Fitting a nanobody to the helices of a putative hemerythrin

A tryptophan lies on the helical surface of a putative hemerythrin from Acidicapsa, among leucines, glycines and a scattering of charged side chains. This surface is the target site for a nanobody. All structures and outcomes described here come from computation, and none has been measured in an experiment.

Target sequence: MWNHACSVGIEAMDDQHGVLMDTLNELLTALARGAGQTAVRQLMERLIGLTRLHFQSEERLMERYAFPGLAAHAEEHQRLLNKLARWHGQALQGAGSELRGVVEGLREWFQTHTEGADQEYGPWLREHGVR

Starting nanobody: QVQLVESGGGSVQAGGSLRLSCAASGSSLSFMDVAWFRQAPGKGREGVAVIDDGIIYGDAVKGRFTISQDNAKNTLYLQMNSLKPEDTAMYYCAAVYLLSSSGNPLSASNYKYWGQGTQVTVSS

This is the structural model for those sequences.
């Protein structure tokens, strides 16, 4: 569940982080209940799409206001996107226990990324008038 | 439940070669970030090689060791060439579903699943 202690201080980004965490938790709940493979696949594809859009929005905002950490931040994003593409191409037909491990890893990744790298751009953007 | 079992260790003369294997069960390695670590007596676990998005080697083994993965056999390999007495250690297979965004991939603290190890001994 999204925790307001993880806010980056930018409303649109905090909202998008919340949607991502809600989608991750929905997928974990579906896996715990033994939902069918079609429903699980649809949620995973939605999560992947929301992730791409979120990273795009974040990077465009950082670029617009010339955040000096953009390149390093985008490299972290690209590493995750490469893994998602690999998993999407191989994996969504797997056993629910394997996919649960993947989704739990993703939740931990997003929490660490939001608490780390994402905290760096918030003060910068607020200094430049973004709310 | 992810399980990792190493094999292929043994004794070899300096300059020789060994190939280590790590058989995985309970999950496919294709979903995971995977690594080899080693621990010499009295030392901590040292990262040897990692497959995540790319391949990363510890400085001490670059150019001599090759990590690879066979997803059909669910097995991770370490080809070790030009072995030195300094390579003597217990070698461990390690895995995690997703490495931390800020963690050092060669740091043992980032890995959740571990094998029991296989001994490699290199004589001068």
């Amino acid at each position: 569940m999204w925790n307001h202690a993880c806010s980056v201080g930018i409303e649109a980004m905090d909202d998008q982080h919340g949607v991502l965490m809600d989608t991750l938790n929905e997928l974990l709940t579906a896996l715990a209940r033994g939902a069918g493979q079609t429903a699980v696949r649809q949620l995973m594809e939605r999560l992947i799409g929301l992730t791409r859009l979120h990273f795009q929005s974040e990077e465009r905002l950082m670029e617009r206001y010339a955040f000096p950490g953009l390149a390093a931040h985008a490299e972290e994003h690209q590493r995750l996107l490469n893994k998602l593409a690999r998993w999407h191409g191989q994996a969504l037909q797997g056993a629910g226990s394997e996919l649960r491990g993947v989704v739990e890893g993703l939740r931990e990744w997003f929490q660490t990324h939001t608490e780390g790298a994402d905290q760096e751009y918030g003060p910068w953007l607020r200094e430049h008038g973004v709310r | 439940q992810v399980q990792l079992v190493e094999s292929g260790g043994g004794s070899v003369q300096a300059g020789g070669s060994l190939r280590l294997s790590c058989a995985a069960s309970g999950s496919s390695l294709s979903f995971m970030d995977v690594a080899w670590f080693r621990q010499a007596p009295g030392k901590g676990r040292e990262g040897v090689a990692v497959i995540d998005d790319g391949i990363i080697y510890g400085d001490a083994v670059k150019g001599r060791f090759t990590i690879s993965q066979d997803n059909a056999k669910n097995t991770l390999y370490l080809q070790m060439n030009s072995l030195k007495p300094e390579d003597t250690a217990m070698y461990y297979c390690a895995a995690v579903y997703l490495l931390s965004s800020s963690g050092n991939p060669l740091s043992a603290s980032n890995y959740k699943y571990w094998g029991q190890g296989t001994q490699v001994t290199v004589s001068s």

Residues are numbered sequentially along each chain, without an antibody numbering scheme. Edits always refer to the binder, and each mutant is compared with the incumbent, the best design so far.

At the start, the binder's CDR3 sets L98 against the target's tryptophan W109 and its neighbours L80, K83, W87, G105 and L106. Binder Y97 rests on target G101 and V102. In CDR1, F31 covers target W87, A91, E98 and V102, while D33 forms a salt bridge with target K83.

The mutant S27N+D53N+S100H is inferior by the score. N27 gains a hydrogen bond to the backbone of target E98, and H100 settles against target W109 and T112. However, position 53 in CDR2 loses its hydrogen bond to target N82, S28 loses its backbone bond to target E98, and L98 slips off target G105 and L106. These losses may outweigh the gains.

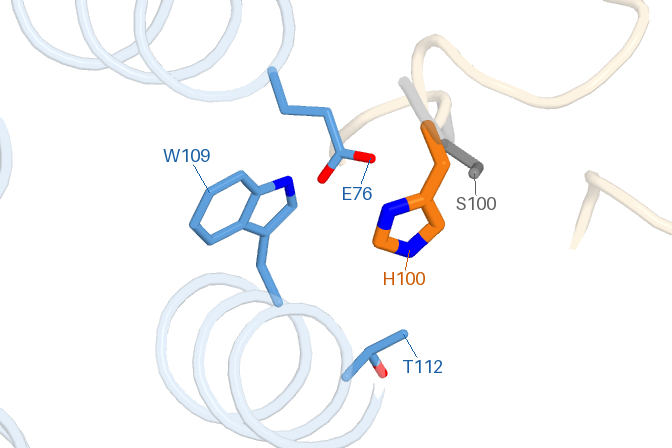
S100H near target E76, W109 and T112, with the old binder laid onto the new pose; old side chains are gray, new ones orange and target residues blue. Here and below, any dashes link polar atoms that lie close in one sampled model; a bond that most other predictions lack is treated as absent in the text.

D33Y+D53H+Y97S is predicted to be very harmful. No reliable pose emerges, so new contacts cannot be described. The edits remove the charge paired with target K83, the aspartate bonded to target N82 and the ring over target G101 and V102, and any of these could matter.

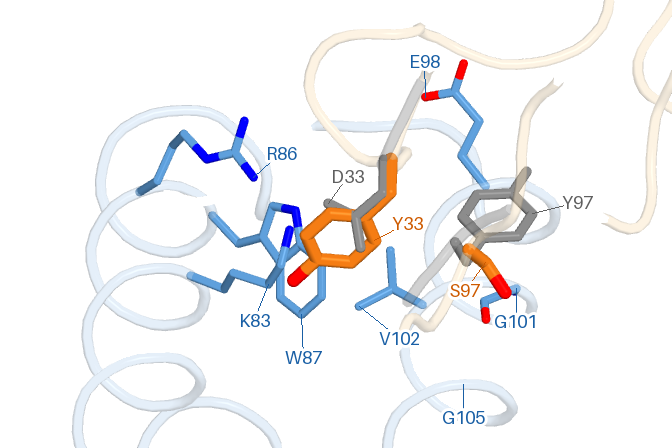
Y97S and D33Y, laid onto the earlier pose, near target K83, G101 and V102.

With S27F+Y97D+L98I, predicted affinity falls steeply. The binder again lacks a dependable placement. Aspartate at 97 would bring a charge to a nonpolar patch, and isoleucine, which branches closer to the backbone than leucine, may fit poorly at 98.

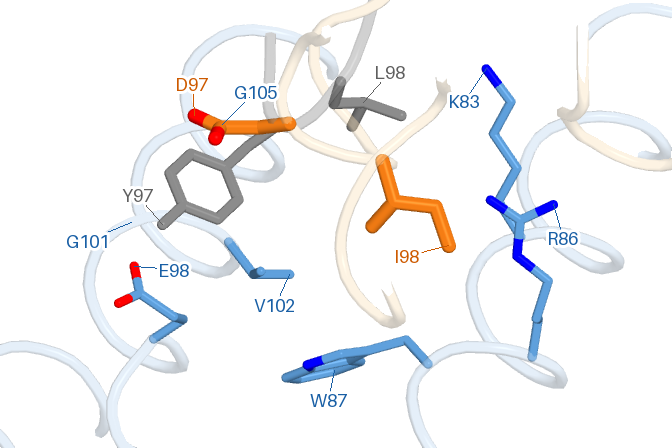
L98I and Y97D near target K83, W87, V102 and G105.

S28T+F31N+L98F is predicted to be beneficial and becomes the incumbent. F98 keeps most of the leucine's partners, giving up target W87 but reaching L84 and V102. A broad ring plausibly fills this hydrophobic surface better. T28 adds a hydrogen bond to target E98, and N31 trades the old ring's contacts for a hydrogen bond to target Q90. Binder K112 also pairs with target E108. The credit belongs to the edits as a group.

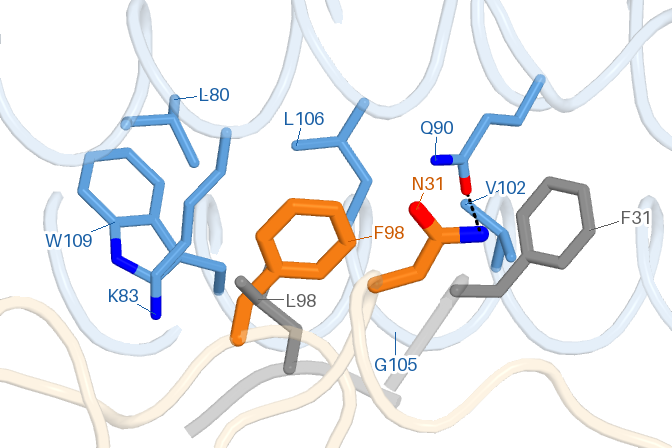
L98F and F31N with target L80, K83, Q90, V102, L106 and W109.

D53N+G58V+S102P is predicted to be neutral, and the incumbent stays. Position 53 loosens its contact with target R79, while P102 comes to rest on target E76. Neither glycine nor valine at 58 engages the target steadily, so the interface changes only at its margins.

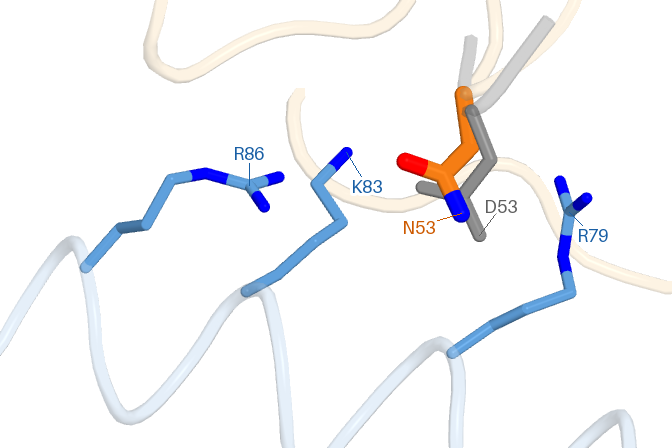
D53N near target R79, K83 and R86.

Predicted affinity decreases sharply for N31F+Y97D+F98A. The model cannot place this mutant with confidence. Both CDR3 rings that covered target V102 and its surroundings are gone, and restoring phenylalanine at 31 does not rescue the design.

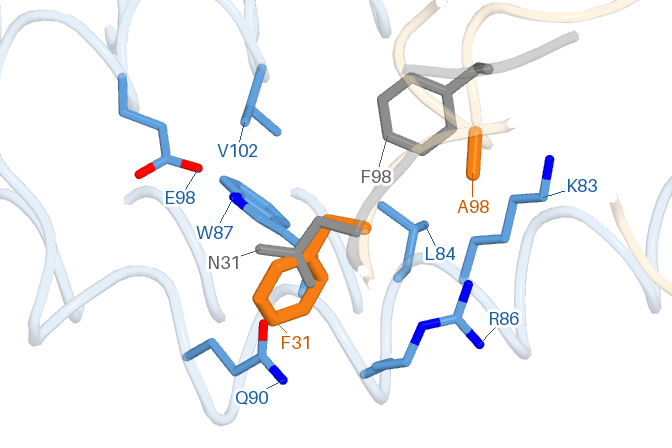
F98A and N31F, laid onto the earlier pose, near target K83, L84, W87 and V102.

S27N+T28S+S100H is superior by the score, and all three edits are carried forward. Where serine only grazed the target, H100 hydrogen bonds to target E76 and W109 and lies against W109, T112 and H113. Histidine suits such a mixed site because its flat ring also carries polar nitrogens. N27 bonds to the backbone of target E98, and S28 keeps a bond to that residue. S27N and S100H appeared earlier in an inferior mutant, so their value seems to depend on the accompanying residues.

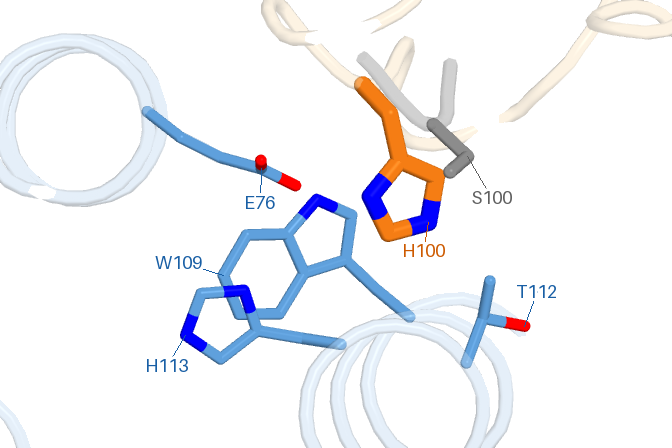
S100H with target E76, W109, T112 and H113.

D53N+S101D+L106A leaves predicted affinity about level and is not adopted. Position 53 gives up a salt bridge it had acquired with target R86. S101 had bonded to the backbone of target E76, whereas D101 puts a negative charge near that glutamate. Binder position 106 has no steady contact either way. A new backbone bond from Y97 to target K83 may compensate, but the contacts do not fully explain the tie.

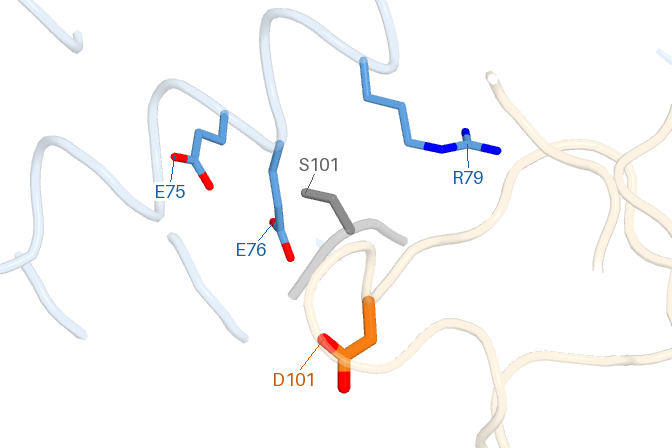
S101D near target E75, E76 and R79.

For S28T+D53N+F98A, predicted affinity falls. A98 still touches target K83 and W109 but loses L80, V102, G105 and L106, as expected when a ring shrinks to a methyl group. The hydrogen bond from 28 to target E98 and the salt bridge from 53 to target R86 also disappear.

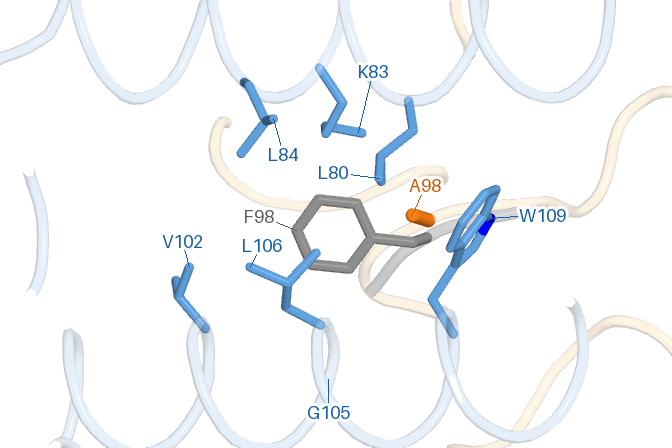
F98A with target L80, K83, V102, G105, L106 and W109.

N31F+F98A+H100S is predicted to be deleterious. F31 spreads over target W87, Q90, E98 and V102, much more than asparagine covered. Yet A98 again reaches only target K83 and W109, and S100 lacks the histidine's bonds to target E76 and W109. Extra packing in CDR1 apparently cannot repay these losses in CDR3.

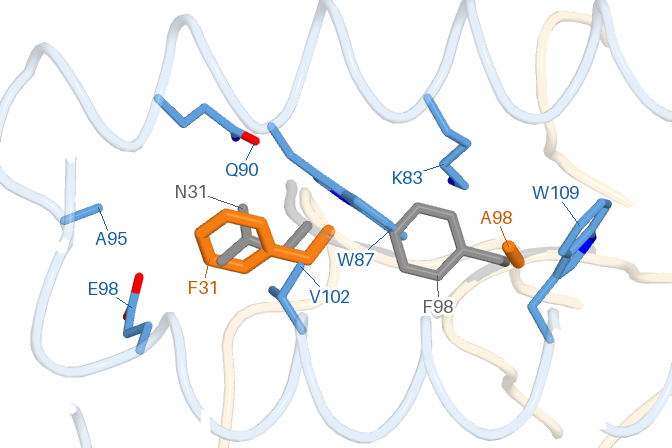
F98A and N31F with target K83, W87, Q90, V102 and W109.

With D53N+L99S+L106A, predicted affinity rises, and this mutant takes over as the incumbent. L99 had only brushed target K83 and W109; S99 hydrogen bonds to target R79 and K83. A small hydroxyl side chain is a natural partner for these basic residues. N53 exchanges the salt bridge with target R86 for packing on K83, H100 gains a backbone bond to target R79, and A106 remains without steady contact. The other two edits were neutral alongside S101D, which points to L99S without isolating it.

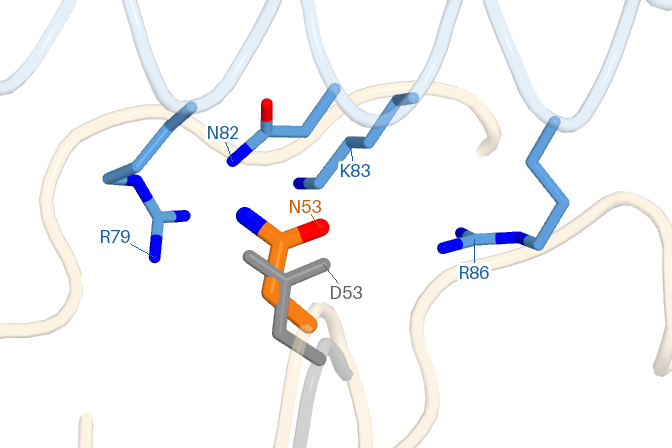
D53N among target R79, N82, K83 and R86.

N27S+F98G+S101W is far inferior by the score. It yields no trustworthy pose. Glycine leaves nothing to cover the surface from target L80 to W109, tryptophan may crowd target E76, and the asparagine that held target E98 is gone.

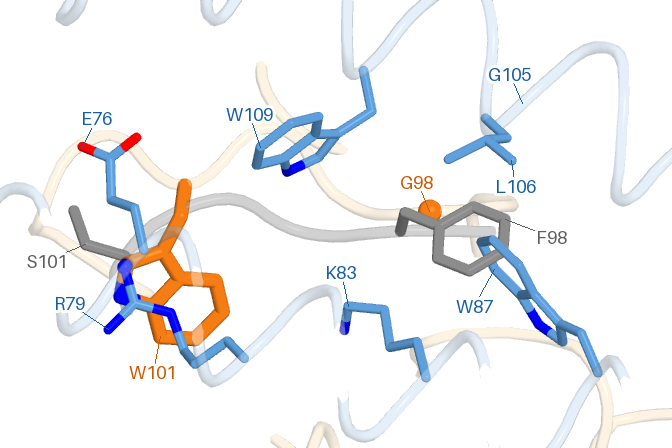
F98G and S101W near target E76, R79, K83 and W109.

F98L+S99G+S101F is predicted to be strongly deleterious. L98 regains target W87 but loses L84, V102 and G105. G99 no longer bonds to target R79 or K83, and F101 leans on target R79 in place of the serine's backbone bond to E76. H100 loses its bond to target E76 as well. Leucine served at 98 in the start, so the broken polar network probably contributes to the drop.

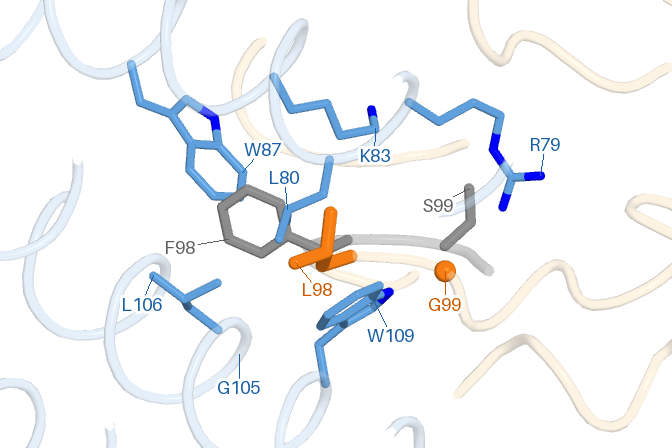
F98L and S99G with target R79, L80, K83, W87 and W109.

Predicted affinity drops a long way with N27R+D33Y+F98N. No pose is convincing. Asparagine would offer a polar amide to the mostly hydrophobic surface around target L106, and tyrosine at 33 cannot keep the salt bridge with target K83.

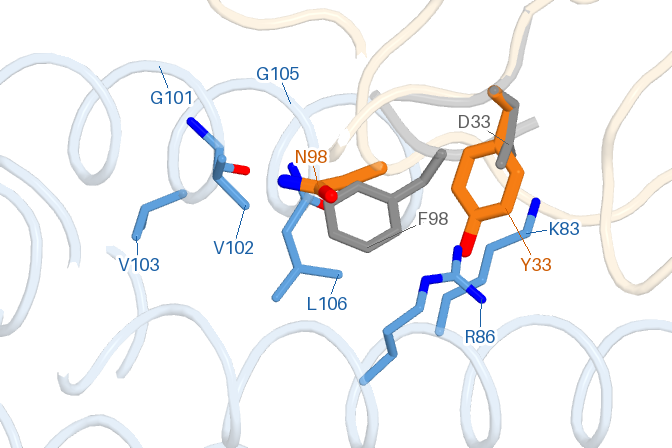
F98N and D33Y, laid onto the earlier pose, near target K83, V102, G105 and L106.

N31Y+Y97N+F98P is predicted to be severely harmful. Its placement is too uncertain to read contacts from. The paired rings over target V102 and G105 are removed, and proline may also distort the CDR3 backbone.

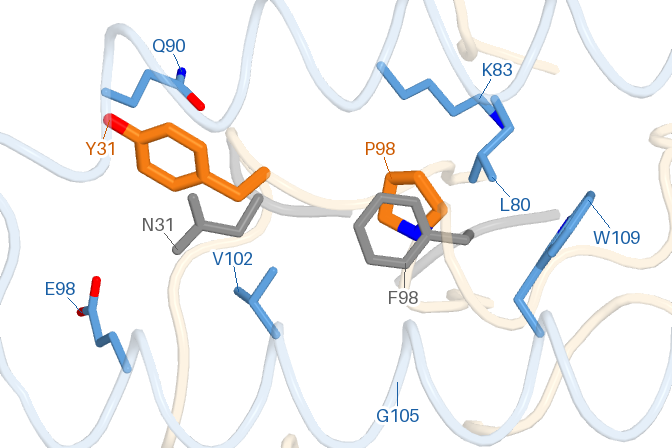
F98P and N31Y, laid onto the earlier pose, near target L80, Q90, V102 and W109.

S28F+N31S+D52H brings a large decrease in predicted affinity. F28 lies on target Q90 instead of bonding to E98, and S31 leaves target V102 to bond with Q90. H52 still hydrogen bonds to target R79, but the aspartate's salt bridge is lost, as is the bond from S99 to that arginine. Weaker anchoring at both target E98 and R79 is a likely cause.

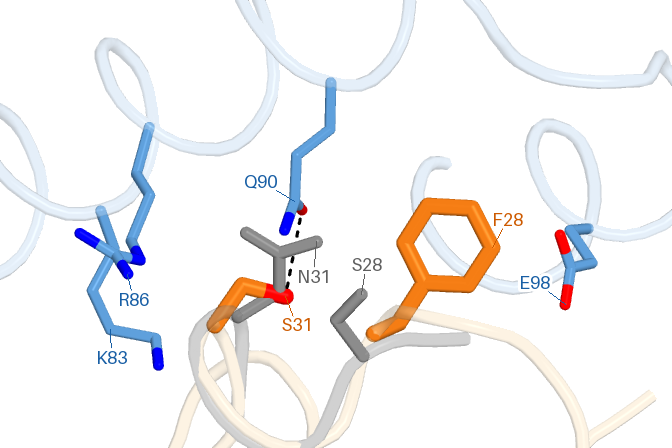
N31S and S28F near target Q90 and E98, with the old binder laid onto the new pose.

N27Q+S28Q+S30L is much inferior by the score. Q27 preserves the asparagine's contacts with target E98, and L30 packs on target Q90, which serine only skimmed. The one evident loss is the hydrogen bond from 28 to target E98, which hardly explains so large a fall.

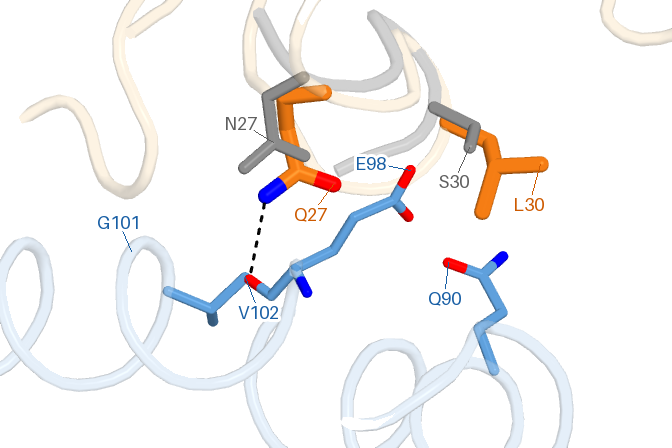
N27Q and S30L near target Q90, E98, G101 and V102.

The best design overall is therefore the incumbent formed by D53N+L99S+L106A. It differs from the start by S27N+F31N+D53N+L98F+L99S+S100H+L106A, is far superior by the score, and has a confidently predicted interface.

Final nanobody: QVQLVESGGGSVQAGGSLRLSCAASGNSLSNMDVAWFRQAPGKGREGVAVIDNGIIYGDAVKGRFTISQDNAKNTLYLQMNSLKPEDTAMYYCAAVYFSHSSGNPASASNYKYWGQGTQVTVSS

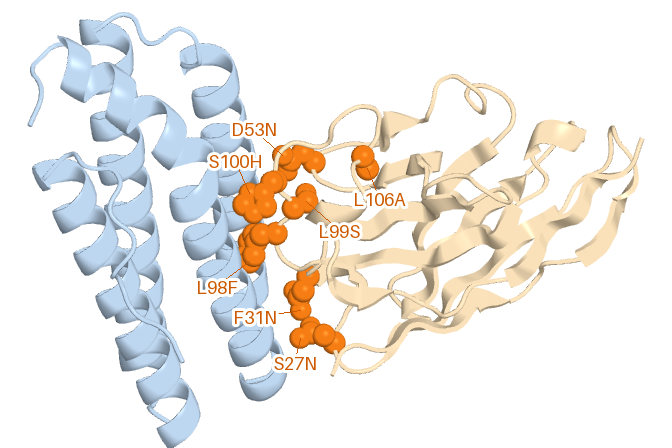
The final complex, with the target pale blue, the binder pale orange and side chains that differ from the start as orange spheres.

For this target, the predictions favor an aromatic centre with a polar rim. Binder position 98 calls for a large hydrophobic side chain, phenylalanine among those tried, to span target L80, L84, V102, G105, L106 and W109. Beside it, Y97 covers target G101, V102 and G105, where the glycines leave room for a ring.

Around that centre, the predictions favor histidine at binder 100 against target E76 and W109, and serine at 99 to bond with target R79 and K83. Binder aspartates 52 and 33 balance those same basic residues, and K112 pairs with target E108. Compact polar residues at binder 27 and 28 hold target E98.

The changes to avoid are small or polar replacements at binder 97 and 98, bulky residues at 28 and 101, and loss of the charge at 33 or 52. Each appears only in mutants predicted to be harmful, though always with other edits, so the blame for any single one remains an inference.